Researcher: The target is a bacterial YlxR domain-containing protein, possibly just one domain of it, and the site is a mostly helical surface with adjoining loops. The binder is a nanobody.

Target sequence: MSKGKKTPLRKCVVTQEMVPKQQLIRIVRNKEGEIFVDETGKKNGRGAYVKSDASVIETARQKNSLAQQLKANVTDDIYEQLLQIVQGKQNG

Starting nanobody: QLQLVESGGGLVQAGGSLRLSCTASGSTVRMGWFRQGPGKEREFVAVIPIRSGSSYYVDSVKGRFTISRDNAKNTLYLQMNSLKSEDTAVYYCAAISASDTTRYYWGKGTRVTVSS

The predicted pose of the binder on its target:
């Protein structure tokens, strides 16, 4: 009998829903206090997840959800990177 | 310090159009519109980066609303077409100041009422 492995679930800091990691973008604060968008999931540090959705990302800014989870300020360049990932664009 | 002055709200019949405006008093790096309907939380509507990048919209307004900006006037617009009763809300202009990119500044809001 095979019990299937489930895709790891993580909580979106905005919606509070547990969803598969593939539907989320990870943001990480390293021990130096720097904030990065972590597309690989391999960066070390305190992490937060947000659904890959423009409305959710803008709600995160409105509610300050990422800053609360990461215990650090999150600047607009991070949110812009998140929005670009959602759109799949290669412009800078 | 950043101040946002909104205009253009009003009463309109379903299927009609309105154009909202918002003038900013200082430099911004991003501007957008949020709305709050009766008994609801404030929700994202649309956002535009000032320099490069694409505009983004909530799914429920795509194809009906257009966000745009006049750089010379430091003014943000929201063209709202094919209005529906569920678009009834207070619409807030929001902006990220160039001097503090960690939060939105907000206007006082302008009411849009869509009657059937």
């Amino acid at each position: 009998m095979s019990k299937g492995k489930k895709t790891p679930l993580r909580k979106c800091v905005v919606t509070q829903e547990m969803v598969p990691k593939q539907q989320l973008i990870r943001i990480v604060r390293n021990k130096e206090g720097e904030i990065f968008v972590d597309e690989t999931g391999k960066k070390n540090g305190r992490g937060a997840y947000v659904k890959s959705d423009a409305s959710v990302i803008e709600t995160a800014r409105q509610k300050n959800s990422l800053a609360q989870q990461l215990k650090a300020n999150v600047t607009d360049d991070i949110y812009e990177q998140l929005l670009q990932i959602v759109q799949g664009k290669q412009n800078g | 310090q950043l101040q946002l002055v909104e205009s253009g709200g009003g009463l309109v019949q379903a299927g009609g159009s309105l154009r909202l405006s918002c003038t900013a008093s200082g430099s911004t790096v991003r501007m957008g519109w949020f709305r709050q309907g009766p008994g609801k939380e404030r929700e994202f509507v649309a956002v535009i980066p000032i320099r490069s990048g694409s505009s983004y919209y909530v799914d429920s307004v795509k194809g009906r609303f257009t966000i745009s900006r006049d750089n010379a006037k430091n003014t943000l617009y929201l063209q709202m077409n094919s209005l529906k009763s569920e678009d009834t809300a207070v619409y807030y202009c929001a902006a990220i100041s160039a001097s503090d990119t960690t939060r939105y500044y907000w206007g006082k809001g302008t009411r849009v009422t869509v009657s059937s």

How do they meet?

Modeller: Every structure and binding outcome here is computed, not measured. Numbering runs sequentially along each chain, without an antibody scheme. The binder's Val29, Arg30, Ile96 and Thr101 gather around target Asp76, while its Phe44, Val47 and Tyr104 meet target Glu58. Each variant is compared with its parent, the best design so far.

Researcher: What does Arg103Trp do in the binder?

Modeller: Predicted affinity decreases. Arg103 has no steady target contact, and the tryptophan variant cannot be placed confidently, so the contacts don't explain the loss.

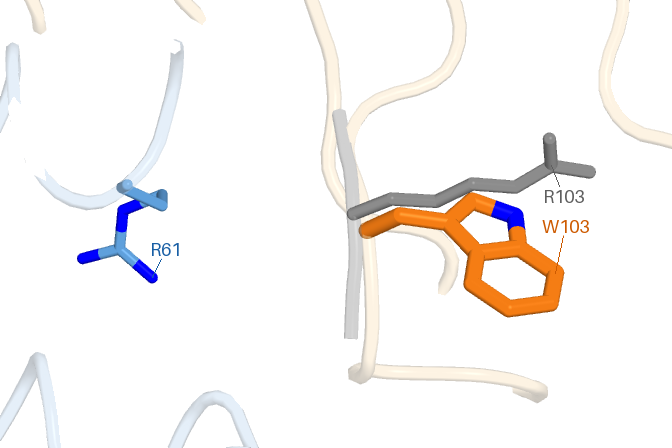
Arg103Trp near target Arg61, with the old side chain gray, the new one orange and the target blue. The close-ups each come from a single predicted structure, whose polar contacts are dashed; only those that persist from model to model count as bonds in the text.

Researcher: And Arg30Tyr?

Modeller: It is predicted to be harmful. Arg30 forms a salt bridge with target Asp76, which neutral tyrosine cannot supply. That may be the cost, though the variant's pose is uncertain.

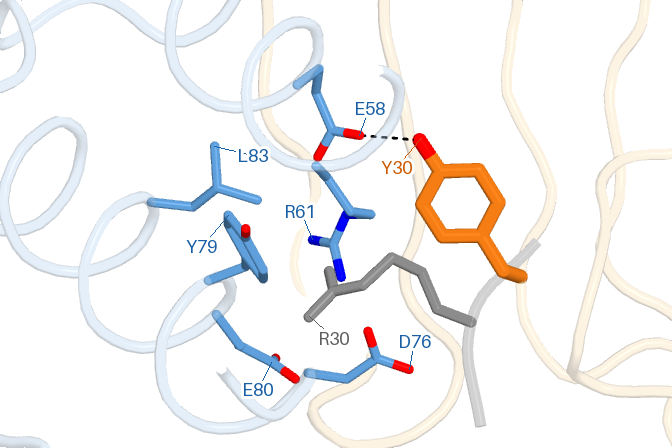
Arg30Tyr with target residues including Arg61, Asp76 and Glu80.

Researcher: What about Ser54Asn?

Modeller: Predicted affinity increases. Serine makes no lasting contact, whereas asparagine rests against target Gln87, probably because its longer polar side chain spans the gap. Asn54 is carried forward.

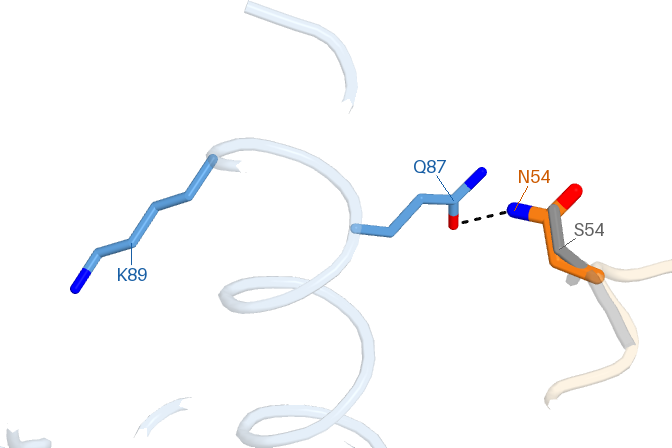
Ser54Asn beside target Gln87 and Lys89.

Researcher: How does Tyr104Asp fare?

Modeller: Predicted affinity is far lower. Tyr104 hydrogen-bonds to target Glu58 and lies against target Arg61. No reliable pose emerges with aspartate, which removes the ring and would plausibly repel the glutamate.

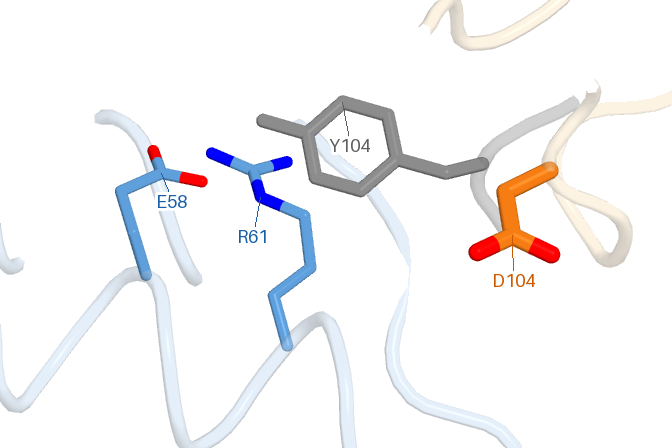
Tyr104Asp overlaid on the parent's pose, with target Glu58 and Arg61.

Researcher: What happens with Arg30Phe?

Modeller: This variant is much less likely to bind, by the model. In this parent, Arg30 pairs with target Asp76 and Glu80, despite the nearby positive charge of target Arg61. Phenylalanine gives no dependable pose, and presumably leaves those acids without their partner.

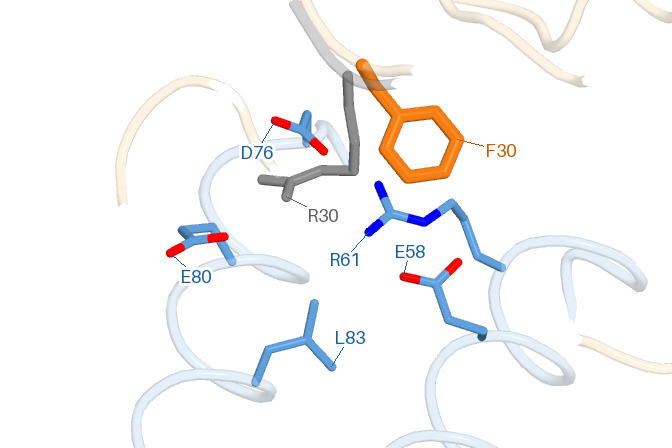
Arg30Phe overlaid on the parent's pose, near target Arg61, Asp76 and Glu80.

Researcher: And Tyr56His?

Modeller: Predicted affinity increases greatly, and His56 joins the parent. Both rings sit against target Ala54, Leu83 and Gln87. The smaller imidazole may fit this partly hydrophobic, partly polar patch better, but the unchanged contacts don't explain so large a gain.

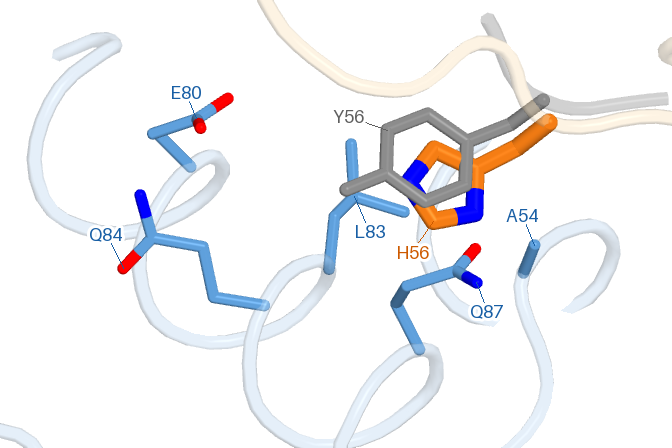
Tyr56His with target residues including Ala54, Leu83 and Gln87.

Researcher: What does Thr101His do?

Modeller: It is predicted to be very harmful. Thr101 nestles against target Asp76 and hydrogen-bonds to its backbone, including through its own main chain. Histidine may be too bulky for that close approach, though its placement is unresolved.

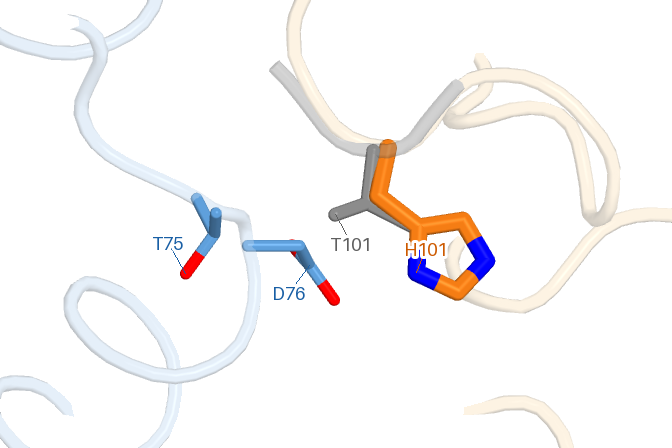
Thr101His beside target Thr75 and Asp76.

Researcher: How about Arg30Val?

Modeller: Predicted affinity decreases sharply, and the model settles on no pose. Short, neutral valine cannot replace arginine's salt bridges to target Asp76 and Glu80. Taken with tyrosine and phenylalanine, this suggests that charge and reach matter here.

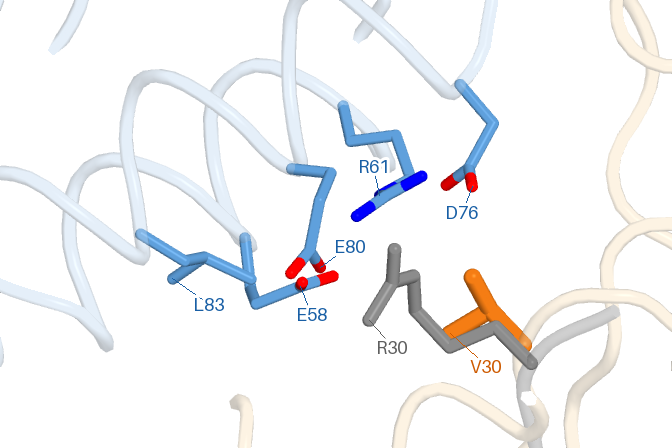
Arg30Val overlaid on the parent's pose, near target Arg61, Asp76 and Glu80.

Researcher: And Thr102Leu?

Modeller: Predicted affinity is much lower. Like threonine, leucine touches Asn73 and Thr75 in the target's loop, but the binder's neighbouring Thr101 loses its packing against target Asp76 and a hydrogen bond to that backbone. The larger side chain seems to keep its own contacts at its neighbour's expense.

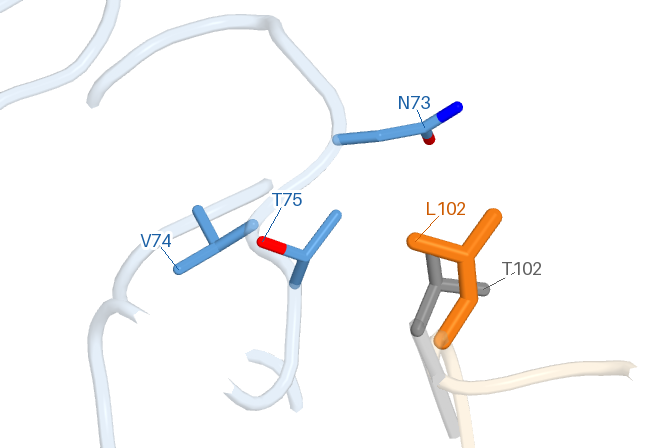
Thr102Leu against target Asn73, Val74 and Thr75.

Researcher: What comes of Tyr104Leu?

Modeller: By the model, it is far less likely to bind, and its pose is uncertain. Leucine has no hydroxyl for target Glu58 and no flat ring for target Arg61, so hydrophobic bulk alone appears insufficient.

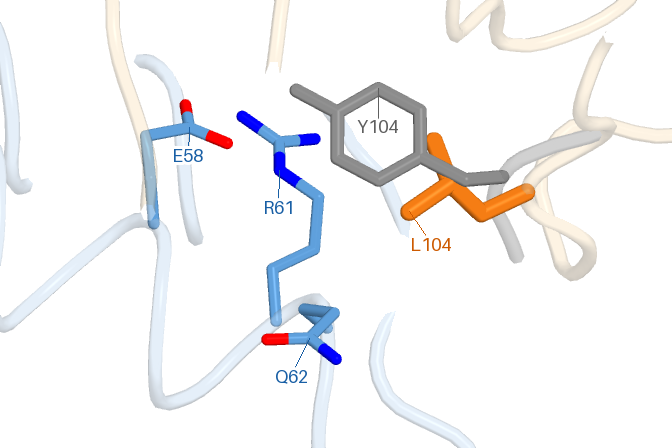
Tyr104Leu overlaid on the parent's pose, with target Glu58, Arg61 and Gln62.

Researcher: What about Val47Tyr?

Modeller: The change is predicted to be strongly harmful. Val47, in the nanobody's framework, sits against target Glu58. Tyrosine yields no trustworthy pose, perhaps because its ring crowds a space that valine fills.

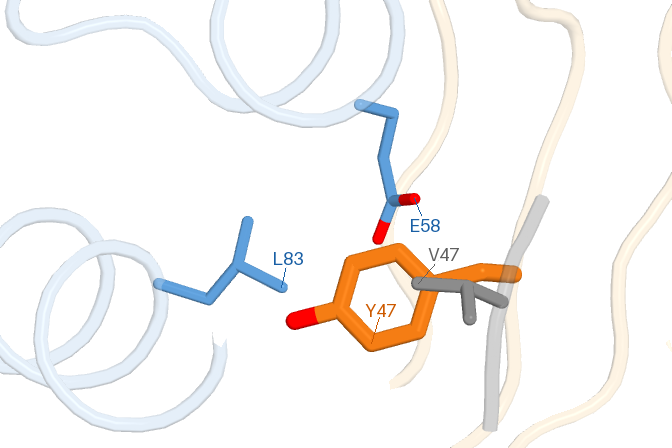
Val47Tyr near target Glu58 and Leu83.

Researcher: How does Thr102Trp compare with the parent?

Modeller: Its predicted affinity is far lower. Tryptophan still meets target Asn73 and Thr75, but binder Thr101 loses the same packing and hydrogen bond with target Asp76 as in the leucine variant. That again points to bulk disturbing the adjacent residue.

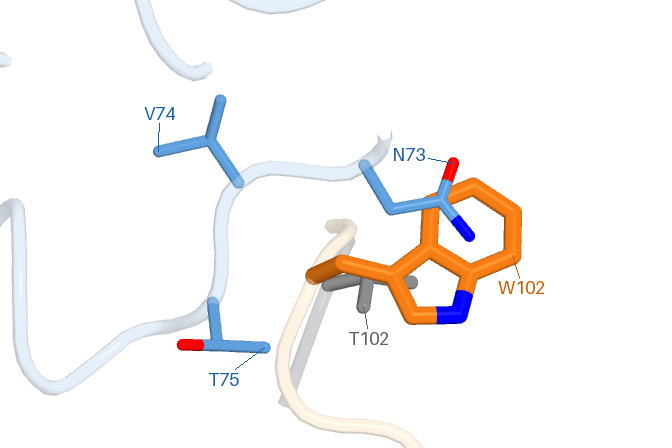
Thr102Trp against target Asn73, Val74 and Thr75.

Researcher: And His56Phe?

Modeller: It is predicted to be harmless, with no real gain, so the parent keeps histidine. Phenylalanine covers the same target residues, Ala54, Leu83 and Gln87, although binder Arg30 no longer packs against target Glu80. Histidine's ring nitrogens therefore seem dispensable.

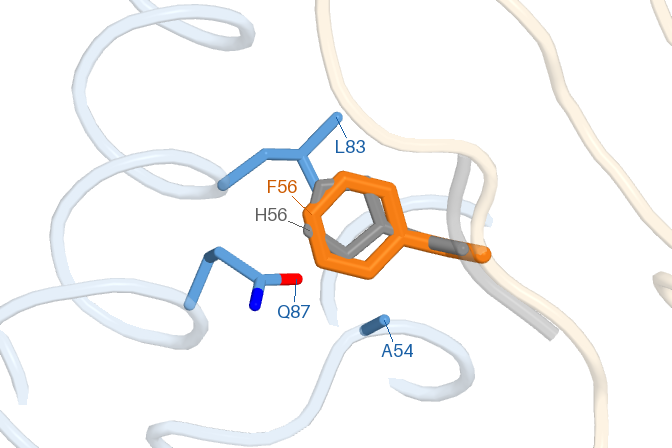
His56Phe with target Ala54, Leu83 and Gln87.

Researcher: What does Ser55Arg do in the binder?

Modeller: Predicted affinity decreases. Either side chain only grazes target Gln87, but contacts shift elsewhere. Binder Arg30 leaves target Glu80 for a salt bridge with target Glu58, binder Pro49 meets target Glu80, and binder Arg51 pairs with target Asp77. A close approach between binder Asp59 and target Asp53 also disappears. Several of these shifts look favourable, so the contacts give no clear explanation, though losing the Glu80 pairing may contribute.

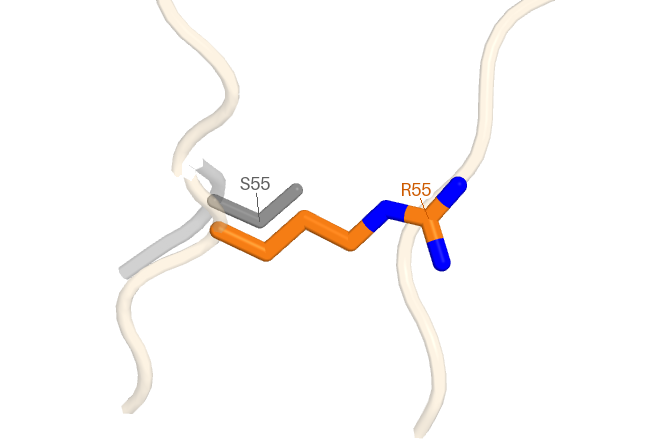
Ser55Arg, with no target residue close enough to be drawn.

Researcher: What about Tyr104Asp in the current parent, which carries His56?

Modeller: Once more, predicted affinity decreases steeply, with no reliable pose. The likely cause is the same: tyrosine's contacts with target Glu58 and Arg61 are traded for a negative charge near an acid.

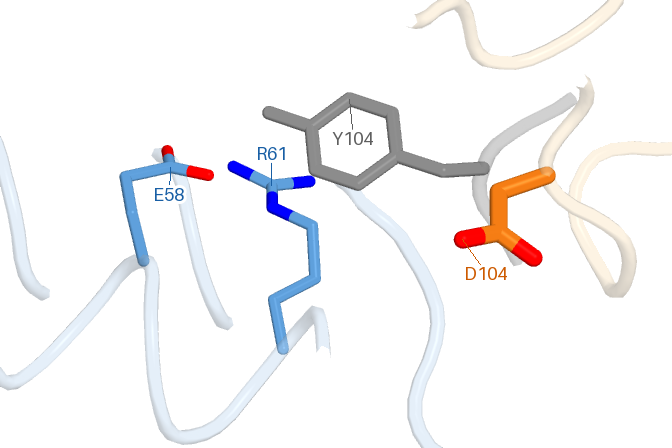
Tyr104Asp overlaid on the parent's pose, beside target Glu58 and Arg61.

Researcher: And Thr102Asp?

Modeller: That is predicted to be very harmful. Threonine lies along target Asn73 and Thr75, while the aspartate variant cannot be positioned with confidence. Aspartate is small, so bulk cannot account for every loss here. Threonine's branched shape or neutral hydroxyl may matter too.

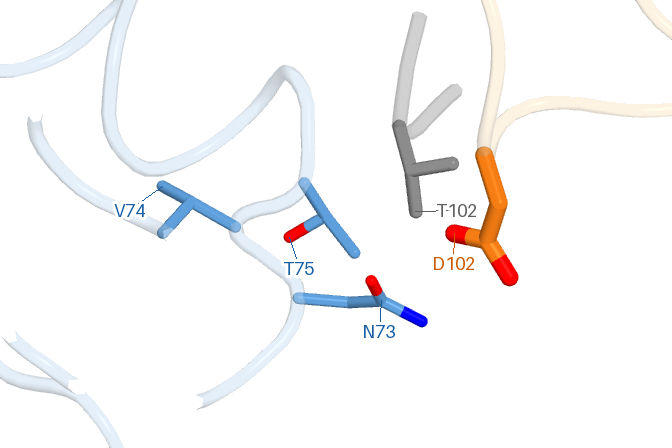
Thr102Asp overlaid on the parent's pose, with target Asn73, Val74 and Thr75.

Researcher: How does Ile96Val fare?

Modeller: Predicted affinity is higher, and Val96 is carried forward. Both side chains touch target Asp76, so the contacts don't reveal why. Valine keeps the branching with one carbon fewer, which may ease the fit.

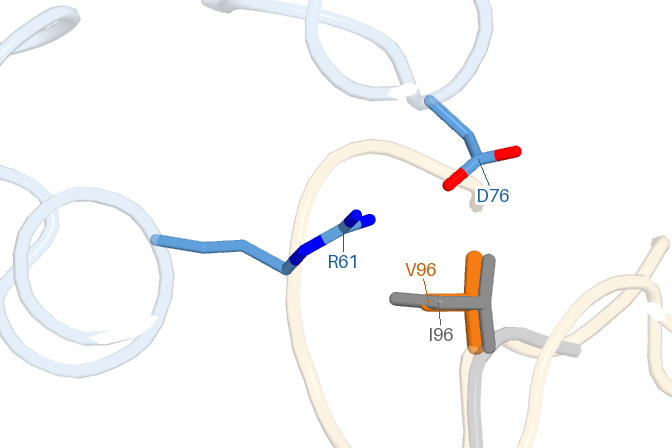
Ile96Val near target Arg61 and Asp76.

Researcher: What happens with His56Tyr?

Modeller: Predicted affinity is lower, so histidine stays. Tyrosine retains target Leu83 and Gln87 but loses touch with target Ala54. Since phenylalanine roughly matches histidine, while tyrosine trails it in both backgrounds, the added hydroxyl may be what fits poorly.

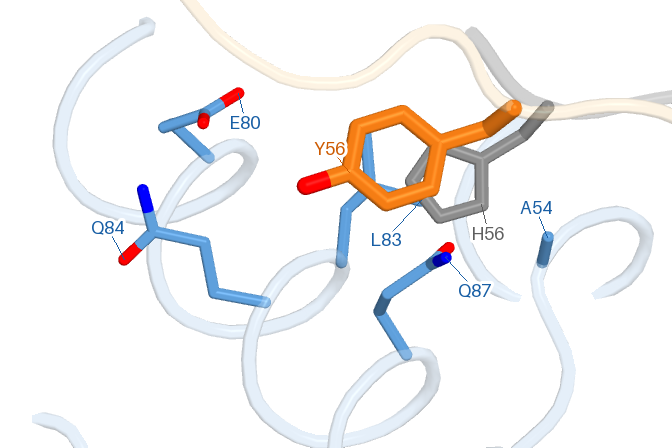
His56Tyr with target residues including Ala54, Leu83 and Gln87.

Researcher: And Thr101Tyr?

Modeller: The model makes this variant much less likely to bind and finds no convincing pose. As with histidine, a ring probably prevents the close hydrogen bonding that threonine makes with the backbone of target Asp76.

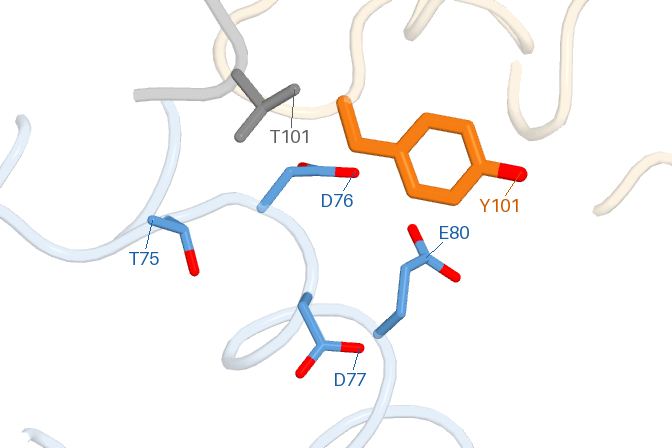
Thr101Tyr near target Thr75, Asp76, Asp77 and Glu80.

Researcher: Which design is best overall?

Modeller: The one combining Ser54Asn, Tyr56His and Ile96Val. Its predicted affinity is far higher than the starting nanobody's, and its interface is modelled with confidence.

Final sequence: QLQLVESGGGLVQAGGSLRLSCTASGSTVRMGWFRQGPGKEREFVAVIPIRSGNSHYVDSVKGRFTISRDNAKNTLYLQMNSLKSEDTAVYYCAAVSASDTTRYYWGKGTRVTVSS

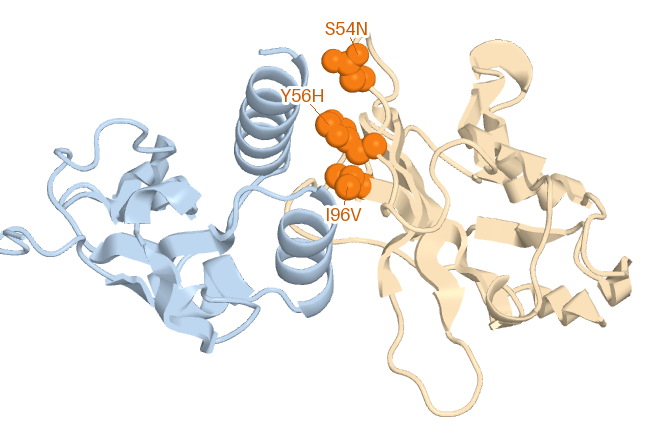
The final complex, with the target pale blue, the binder pale orange and the side chains that differ from the start as orange spheres.

Researcher: So what does this target want from a binder?

Modeller: The predictions favour a long, positive side chain, Arg30, facing target Asp76 and Glu80, and a hydroxyl-bearing ring, Tyr104, facing target Glu58 and Arg61. Along the target's stretch from Asn73 to Asp76, they favour compact, neutral threonines at binder positions 101 and 102, with valine preferred to isoleucine at 96. The target's Ala54, Leu83 and Gln87 patch suits histidine or phenylalanine at binder position 56, with Asn54 reaching the glutamine.

The binder's Phe34, Phe44 and Trp106 add packing, and its Glu41 pairs with target Lys63, but no variant probes them. The predictions argue against uncharged replacements at binder position 30, aspartate or leucine at 104, rings at 101, bulk or negative charge at 102, and tyrosine at 47 or 56. They also disfavour arginine at 55 and tryptophan at 103, so a position with little target contact is not necessarily free to change.